# Side-chain swaps in a minibinder designed against CheW

The target was the coupling protein CheW from Bacillota.

Target sequence: MENVNAIEDKNSESTTSVQYIVVKIGNEQYGIDIKYIDNIVRSQNITRVPKTQSYYKGVINLRGEICPIMSMRLKLGLEPDELTDKTRFIIVKVEGASIGVIVDQVKEVVTLEEEDIERISRSTNDDAAANYINAIGKKDGELISLLDIVSLIVENN

Starting binder sequence: MTAQELIDEVEAIFNKHVFGGSGEITEEDQEKIQELMREFLKENPDAPEKDLKLRIYALLFFPN

Predicted structure:
Amino acid sequence: MENVNAIEDKNSESTTSVQYIVVKIGNEQYGIDIKYIDNIVRSQNITRVPKTQSYYKGVINLRGEICPIMSMRLKLGLEPDELTDKTRFIIVKVEGASIGVIVDQVKEVVTLEEEDIERISRSTNDDAAANYINAIGKKDGELISLLDIVSLIVENN
Amino acid sequence: MTAQELIDEVEAIFNKHVFGGSGEITEEDQEKIQELMREFLKENPDAPEKDLKLRIYALLFFPN
């Protein structure tokens, strides 16, 4: 008795999903692709670097190495940071480099499917934040601006 | 000198004067770091395109 159905099912059109960490920066929610995230730590004392870019708060000692700390608020053209007990440093690792980014709050991890993501053109308006947002995610009635974290880290404002 | 050797020199300045010392980097230390990086990049102008850590250090220590 053979029960093999040779019907080929070519549903290769299934969506691709991506996991994002949802953070609050200023008054808005942003998503960072979790593949870039090495660790999340509480805020700590930052050693200032004189006469550096305005969005660099300085460096921390991360297990004997220098880890630059970037203000996401300042990089996105928002009001200066207001540090609270909810503030977190997200250690991002890209191509062997580690850099910490300051966020106001880490909220959750979400999984977004292709249909949950609307790609957008980089903004042509005067909003500096829009220069680093390449898509909008929708989850449970909430909108999440999806950051191009690599461009944000490597580009000078 | 290699990119890693430059990074090690920069980190040595931090470890000696900042993390093991005053807790602040002085303008003199920053000028020393900038000179080390400038001399390295003069001989290795393409290094920041090939080494993201050097690119980030350049953004950190060289205000444009």
């Amino acid at each position: 008795m053979e029960n093999v159905n040779a019907i080929e099912d070519k549903n290769s059109e299934s969506t691709t999903s991506v996991q994002y960490i949802v953070v609050k920066i200023g008054n808005e929610q942003y998503g960072i692709d979790i593949k870039y995230i090495d660790n999340i730590v509480r805020s700590q004392n930052i050693t200032r670097v004189p006469k550096t870019q305005s969005y660099y708060k300085g460096v921390i000692n991360l297990r004997g190495e220098i880890c630059p700390i970037m203000s996401m608020r300042l990089k996105l053209g928002l009001e200066p940071d207001e540090l609270t007990d909810k503030t977190r440093f997200i250690i991002v690792k890209v191509e062997g480099a580690s850099i910490g980014v300051i966020v106001d709050q880490v909220k959750e991890v979400v999984t977004l499917e292709e249909e949950d993501i609307e790609r957008i053109s980089r903004s042509t308006n005067d909003d500096a934040a829009a220069n680093y947002i390449n898509a909008i995610g929708k989850k449970d009635g909430e909108l999440i601006s999806l950051l191009d974290i690599v461009s944000l880290i490597v580009e000078n404002n | 000198m290699t990119a890693q050797e430059l990074i090690d020199e920069v980190e040595a300045i931090f470890n000696k004067h900042v993390f093991g010392g005053s807790g602040e980097i002085t303008e003199e230390d920053q000028e020393k770091i900038q000179e080390l990086m400038r001399e390295f990049l003069k001989e290795n102008p393409d290094a920041p395109e090939k080494d993201l850590k050097l690119r980030i250090y350049a953004l950190l220590f060289f205000p444009n």

All structures and binding outcomes described here were computed, and none was measured in an experiment.

Trial 1. The binder's phenylalanine 19, which lay in helix 1 against target Asn61, was swapped to isoleucine. Predicted affinity was about the same, and the starting sequence remained the working design. Ile19 only grazed Asn61, while binder Asn15 gained a hydrogen bond to it. Gains and losses across the interface may have balanced out.

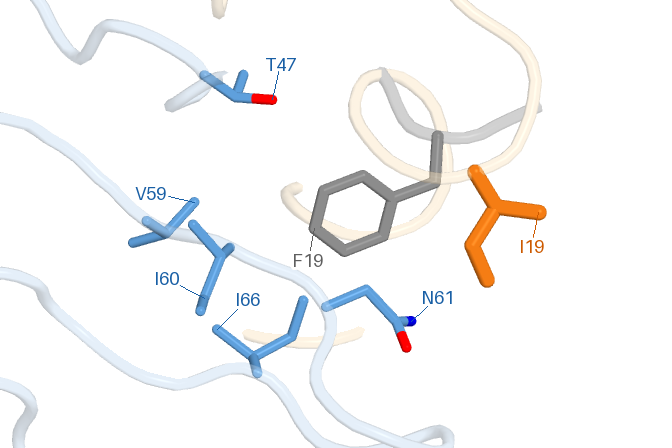
Phenylalanine 19 to isoleucine, with the old side chain in gray, the new one in orange, and target Thr47, Val59, Ile60, Asn61 and Ile66 in blue. Each close-up shows one of several predicted models, with close polar atoms joined by dashes; only those that persist from model to model count as bonds in the text.

Trial 2. Isoleucine 25, a binder loop residue resting on target Pro50, was changed to valine. The modelled interaction got stronger, and the swap was carried forward. Val25 still met Pro50, and binder Val18 lost its contact with target Thr47. The smaller side chain apparently sufficed against the proline ring, but the contacts did not explain the gain.

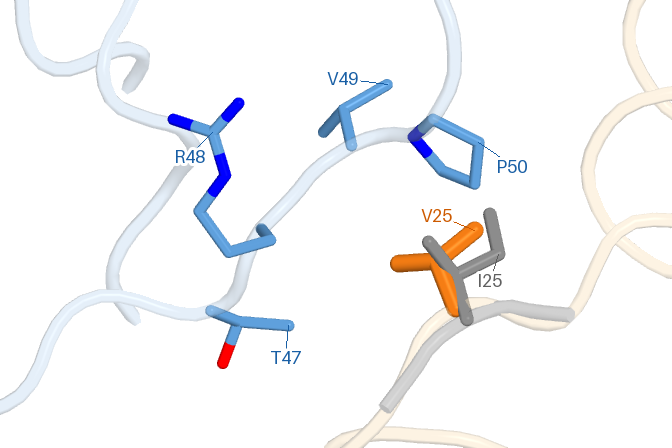
Isoleucine 25 to valine, beside target Thr47, Arg48, Val49 and Pro50.

Trial 3. Lysine 50 to glutamate reversed the charge of a binder loop residue that had no lasting contact with CheW. The variant was predicted to bind worse and was set aside. Glu50 made no steady contact either, but binder Asn15 lost a hydrogen bond to the backbone of target Gly64, and binder Phe19 left target Val59 and Ile60. The effect was probably indirect.

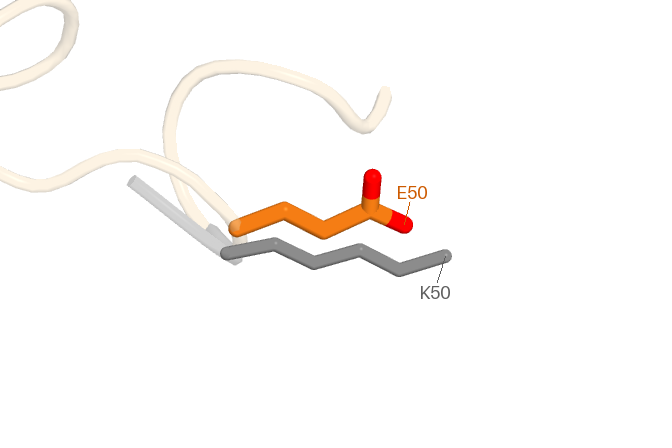
Lysine 50 to glutamate, with no target residue near enough to draw.

Trial 4. Three binder swaps came together: lysine 32 to glutamate, leucine 52 to methionine and tyrosine 57 to phenylalanine. Lys32 in helix 2 had no steady target partner. In helix 3, Leu52 touched target Val94, Glu95, Ala97 and Val154, and Tyr57 touched target Ile66. Predicted affinity was higher, and all three entered the working design. Those contacts were preserved, and additions included a hydrogen bond from binder Glu11 to the Ile66 backbone. Flexible methionine and a ring without a hydroxyl may have suited these largely nonpolar surfaces, but no single swap could be credited.

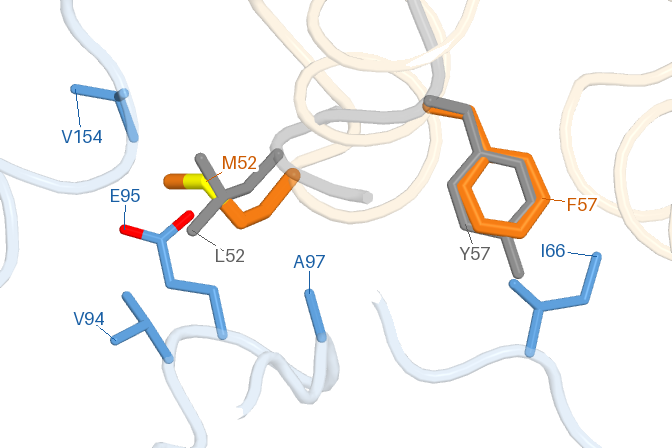
Leucine 52 to methionine and tyrosine 57 to phenylalanine, with target Ile66, Val94, Glu95, Ala97 and Val154.

Trial 5. Binder methionine 52, spanning target Val94, Glu95, Ala97 and Val154, was shortened to alanine. The modelled interaction got much weaker, so methionine stayed. Ala52 reached only Glu95. A lone methyl group may have left too little nonpolar bulk at this site, although the lost contacts need not have been the whole cause.

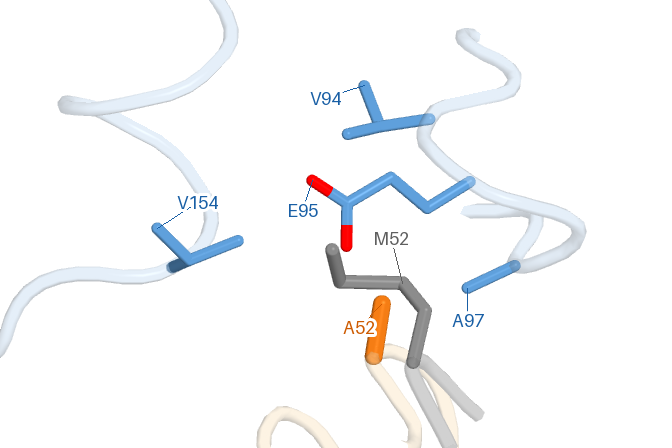
Methionine 52 to alanine, facing target Val94, Glu95, Ala97 and Val154.

Trial 6. This trial combined glutamate 11 to glutamine, glutamate 24 to aspartate and methionine 52 to isoleucine in the binder. Glu11 in helix 1 lay against target Ile66 and the like-charged Glu65, loop residue Glu24 brushed target Thr47, and Met52 covered the target patch around Val94. The set was predicted to be harmful and was dropped. Gln11 kept the hydrogen bond to the Ile66 backbone, Asp24 gained one to the backbone of target Arg48, and Ile52 touched only target Glu95 and Ala97. Binder Asn15 and Phe19 also lost contacts, so the cause could not be assigned to one position.

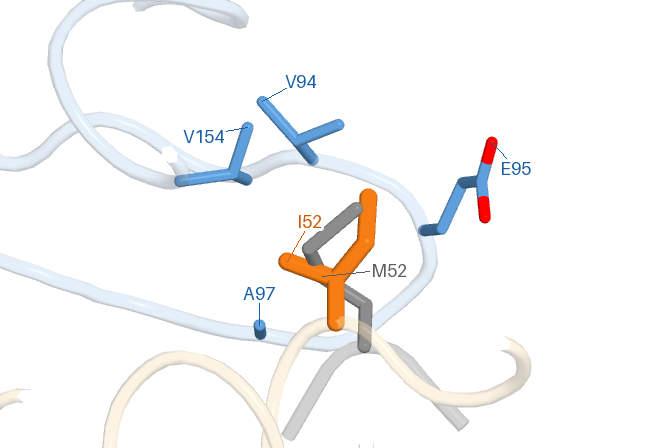
Methionine 52 to isoleucine, with target Val94, Glu95, Ala97 and Val154.

Trial 7. Lysine 53 in binder helix 3, which formed a salt bridge with target Glu65 and leaned on target Ala97, was swapped to histidine. Predicted affinity was lower, and lysine was retained. His53 kept the Ala97 contact but not the salt bridge. Being shorter and mostly uncharged, histidine probably could not replace lysine as a partner for the carboxylate.

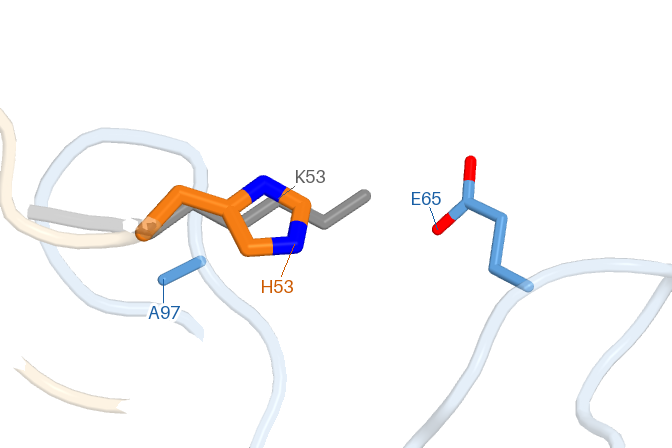
Lysine 53 to histidine, near target Glu65 and Ala97.

Trial 8. Glutamine 30 to histidine altered a residue in binder helix 2 that hydrogen-bonded to the backbone of target Pro50. This variant was predicted to bind better and became the working design. His30 preserved the bond and also lay against target Pro50 and Lys51. The imidazole ring likely helped by offering both a hydrogen-bond donor and a flat packing surface to this target loop.

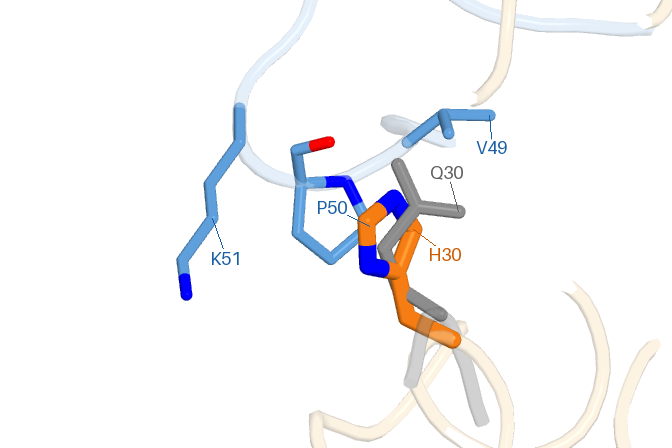
Glutamine 30 to histidine, alongside target Val49, Pro50 and Lys51.

Trial 9. Valine 10 in binder helix 1, in only marginal contact with target Ile66, was changed to alanine. The swap was predicted to be very harmful and was not kept. Ala10 had no steady target contact, binder Asn15 lost its bond to target Gly64, and binder Phe19 left target Val59. Valine may have supported the packing that positioned helix 1, a role that would require little direct contact with CheW.

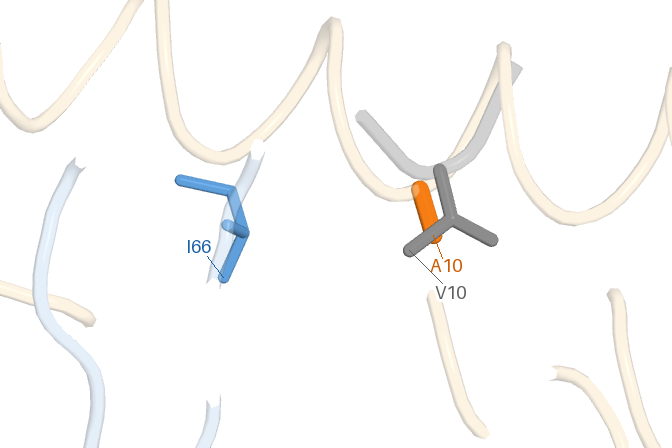
Valine 10 to alanine, with target Ile66.

Trial 10. Binder threonine 26, in a loop and without a consistent target partner, was swapped to serine. The modelled interaction was essentially unchanged, and threonine stayed. Ser26 likewise found no partner, which suggested that the missing methyl group mattered little. Binder Leu60 gained contacts with target Val49 and Val59, without evident benefit.

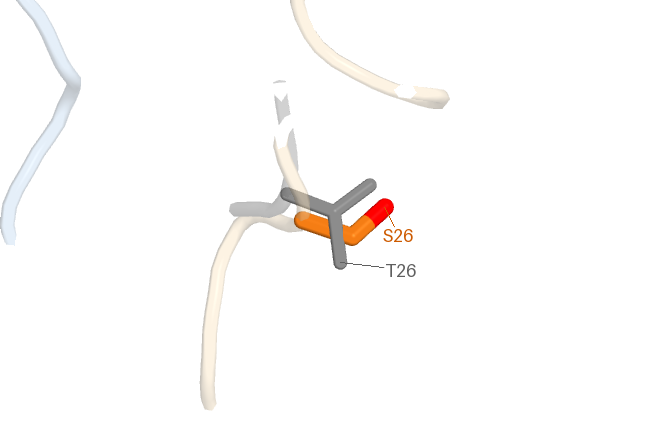
Threonine 26 to serine, with no target residue within drawing range.

Trial 11. Proline 48 to alanine changed another binder loop residue that made no stable contact with CheW. It was predicted to be harmless but brought no gain and was not adopted. Ala48 stayed off the target, and no other contacts shifted. The loop apparently did not depend on the rigidity of proline.

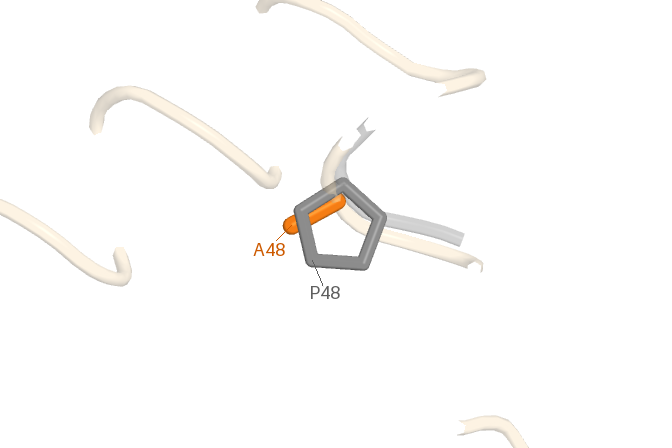
Proline 48 to alanine, with no target residue close enough to show.

Trial 12. Binder valine 10, at the fringe of target Ile66, was enlarged to isoleucine. Predicted affinity held about level, and the working design kept valine. Ile10 still only skimmed Ile66, while binder Lys53 lost its contact with target Ala97. Together with the alanine result, this suggested that the position needed roughly the bulk of valine and gained nothing from an extra carbon.

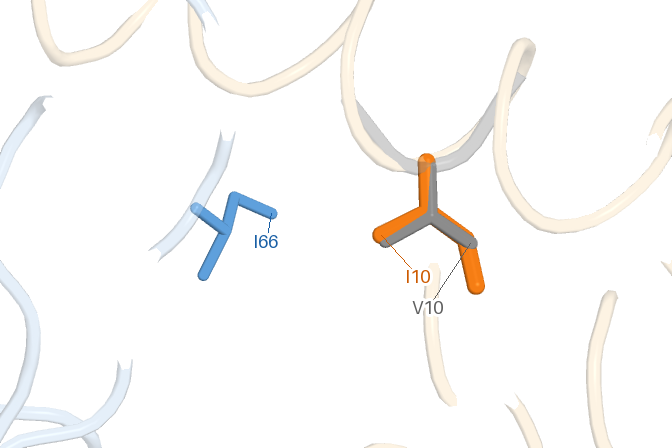
Valine 10 to isoleucine, with target Ile66.

Trial 13. The binder received glutamate 9 to lysine in helix 1, along with glutamate 35 to arginine and glutamate 39 to aspartate in helix 2. None of these glutamates engaged the target steadily. The variant was predicted to bind about as well as the working design and was not carried forward. No contacts appeared or disappeared, so the two charge reversals were probably tolerated because they lay outside the interface.

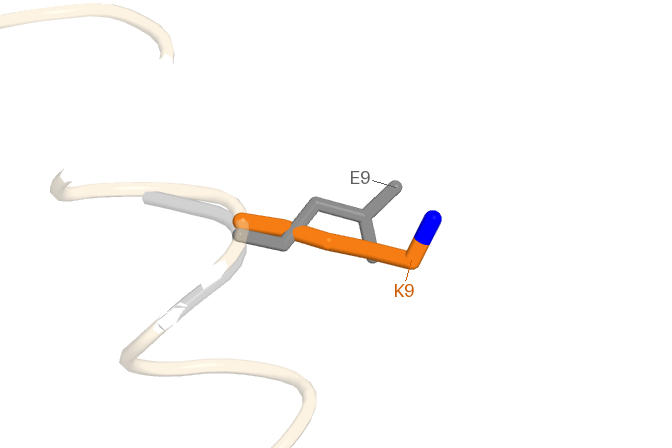
Glutamate 9 to lysine, with no target residue near enough to appear.

Trial 14. Glutamate 35 to arginine was then made alone, at a binder position that lacked a regular target partner. The swap was predicted to be neutral, and glutamate remained. Arg35 formed no steady contact, and binder Lys53 slipped off target Ala97. This supported the inference that the charge at position 35 mattered little.

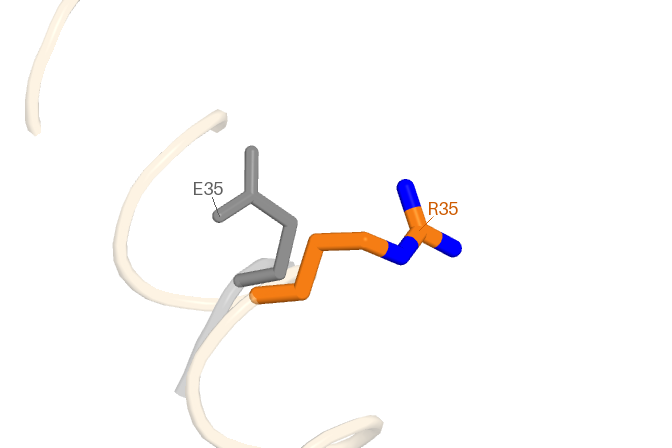
Glutamate 35 to arginine, with no target residue in drawing range.

Trial 15. Binder methionine 52, seated on target Val94, Glu95, Ala97 and Val154, was swapped to valine. Predicted affinity was about the same, and methionine was retained. Val52 touched only Glu95, just as alanine had, so the loss of the other contacts could not by itself explain the alanine result. Here the backbones of binder Leu59 and Leu60 gained hydrogen bonds to target Gln53 and Thr52, respectively. These bonds, or valine's greater bulk relative to alanine, may have compensated.

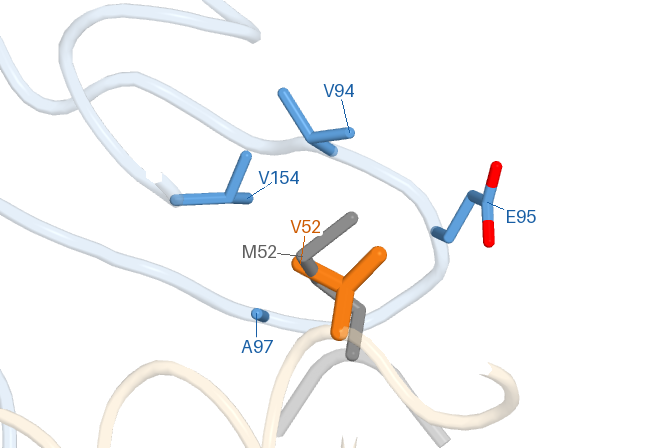
Methionine 52 to valine, opposite target Val94, Glu95, Ala97 and Val154.

Trial 16. Phenylalanine 19 to histidine, valine 25 to alanine and glutamate 27 to lysine were combined in the binder. Phe19 had covered target Val59, Ile60 and Asn61, Val25 had touched target Pro50, and Glu27 in helix 2 had formed a salt bridge with target Lys51. The modelled interaction got far weaker, and the swaps were discarded. His19 had no steady contact, Ala25 traded Pro50 for a backbone hydrogen bond with target Arg48, and Lys27 placed a positive charge near Lys51. Lost nonpolar packing and charge repulsion were both plausible causes, but their shares could not be separated.

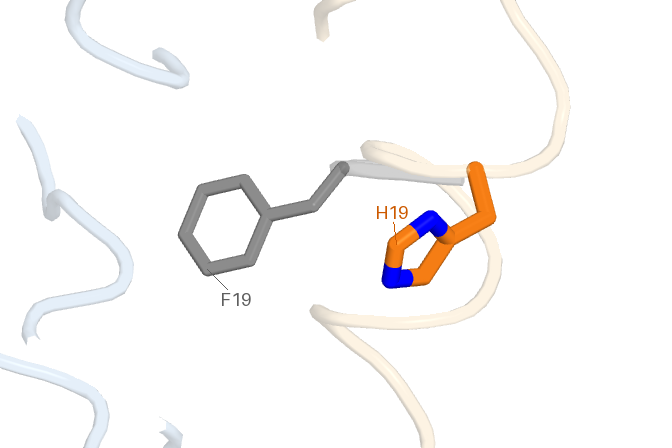
Phenylalanine 19 to histidine, with the old binder overlaid on the new pose and no target residue close enough to draw.

Trial 17. The binder swaps were glutamate 11 to tyrosine, phenylalanine 14 to tryptophan and proline 63 to aspartate. In helix 1, Glu11 had contacted target Glu65 and Ile66, and Phe14 target Val59 and Ile66. Pro63, in the terminal loop, had rested on target Thr52 and Gln53. Predicted affinity was much lower, and the working design stood. Tyr11 still bonded to the Ile66 backbone and Trp14 kept both partners, but Asp63 scarcely reached Gln53, and binder Asn15 and Phe19 lost contacts. Larger rings may have displaced helix 1, or aspartate may have loosened the tail; no swap was tested alone.

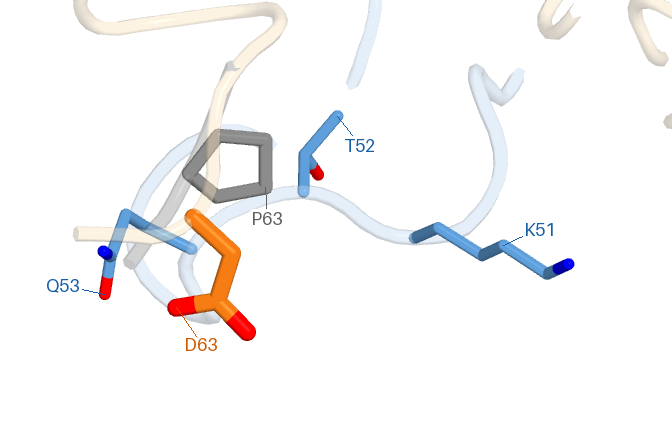
Proline 63 to aspartate, near target Lys51, Thr52 and Gln53.

The best design overall was the working design from trial 8. It carried isoleucine 25 to valine, glutamine 30 to histidine, lysine 32 to glutamate, leucine 52 to methionine and tyrosine 57 to phenylalanine. It was predicted to bind far better than the starting binder, and its interface was modelled with confidence.

Final binder sequence: MTAQELIDEVEAIFNKHVFGGSGEVTEEDHEEIQELMREFLKENPDAPEKDMKLRIFALLFFPN

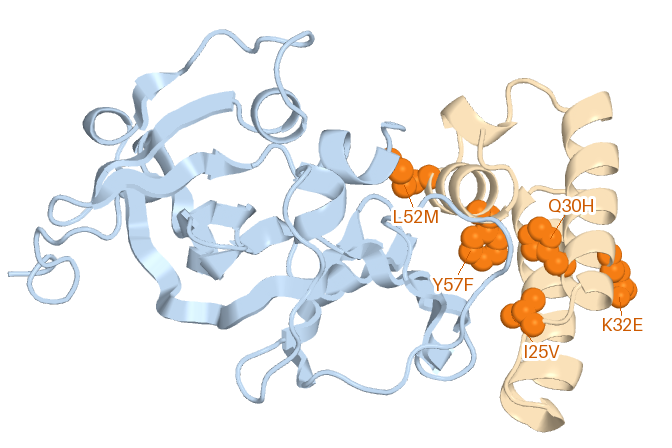
The final complex, with the target in pale blue, the binder in pale orange and the side chains that differ from the start as orange spheres.

Against CheW, the predictions favored broad nonpolar packing supported by matched charges. Binder Phe14, Phe19 and Phe57 covered the target strands around Val59 and Ile66, although isoleucine was tolerated at position 19. Binder Met52 and Ile56 met the surface formed by target Val94, Ala97, Ile153 and Val154, with valine an acceptable alternative at 52. Binder Leu59, Leu60 and Phe61 extended the packing but were never varied. At the target's Pro50 loop, the preferred binder residues were a compact valine at 25 and a histidine at 30 that could both pack and hydrogen-bond. Binder Lys53 and Glu27 supplied opposite charges for target Glu65 and Lys51, respectively.

The predictions disfavored alanine at binder positions 10 and 52, histidine at 53 and glutamate at 50, as well as the combinations that included Ile52, Lys27 or larger rings in helix 1. Several variants with lower predicted affinity lost both the bond from binder Asn15 to target Gly64 and the contact between binder Phe19 and target Val59, so that arrangement appeared worth preserving. Binder positions 9, 26, 35, 39 and 48 tolerated the swaps tried, but positions 10 and 50 showed that having little contact with the target did not always make a residue safe to change.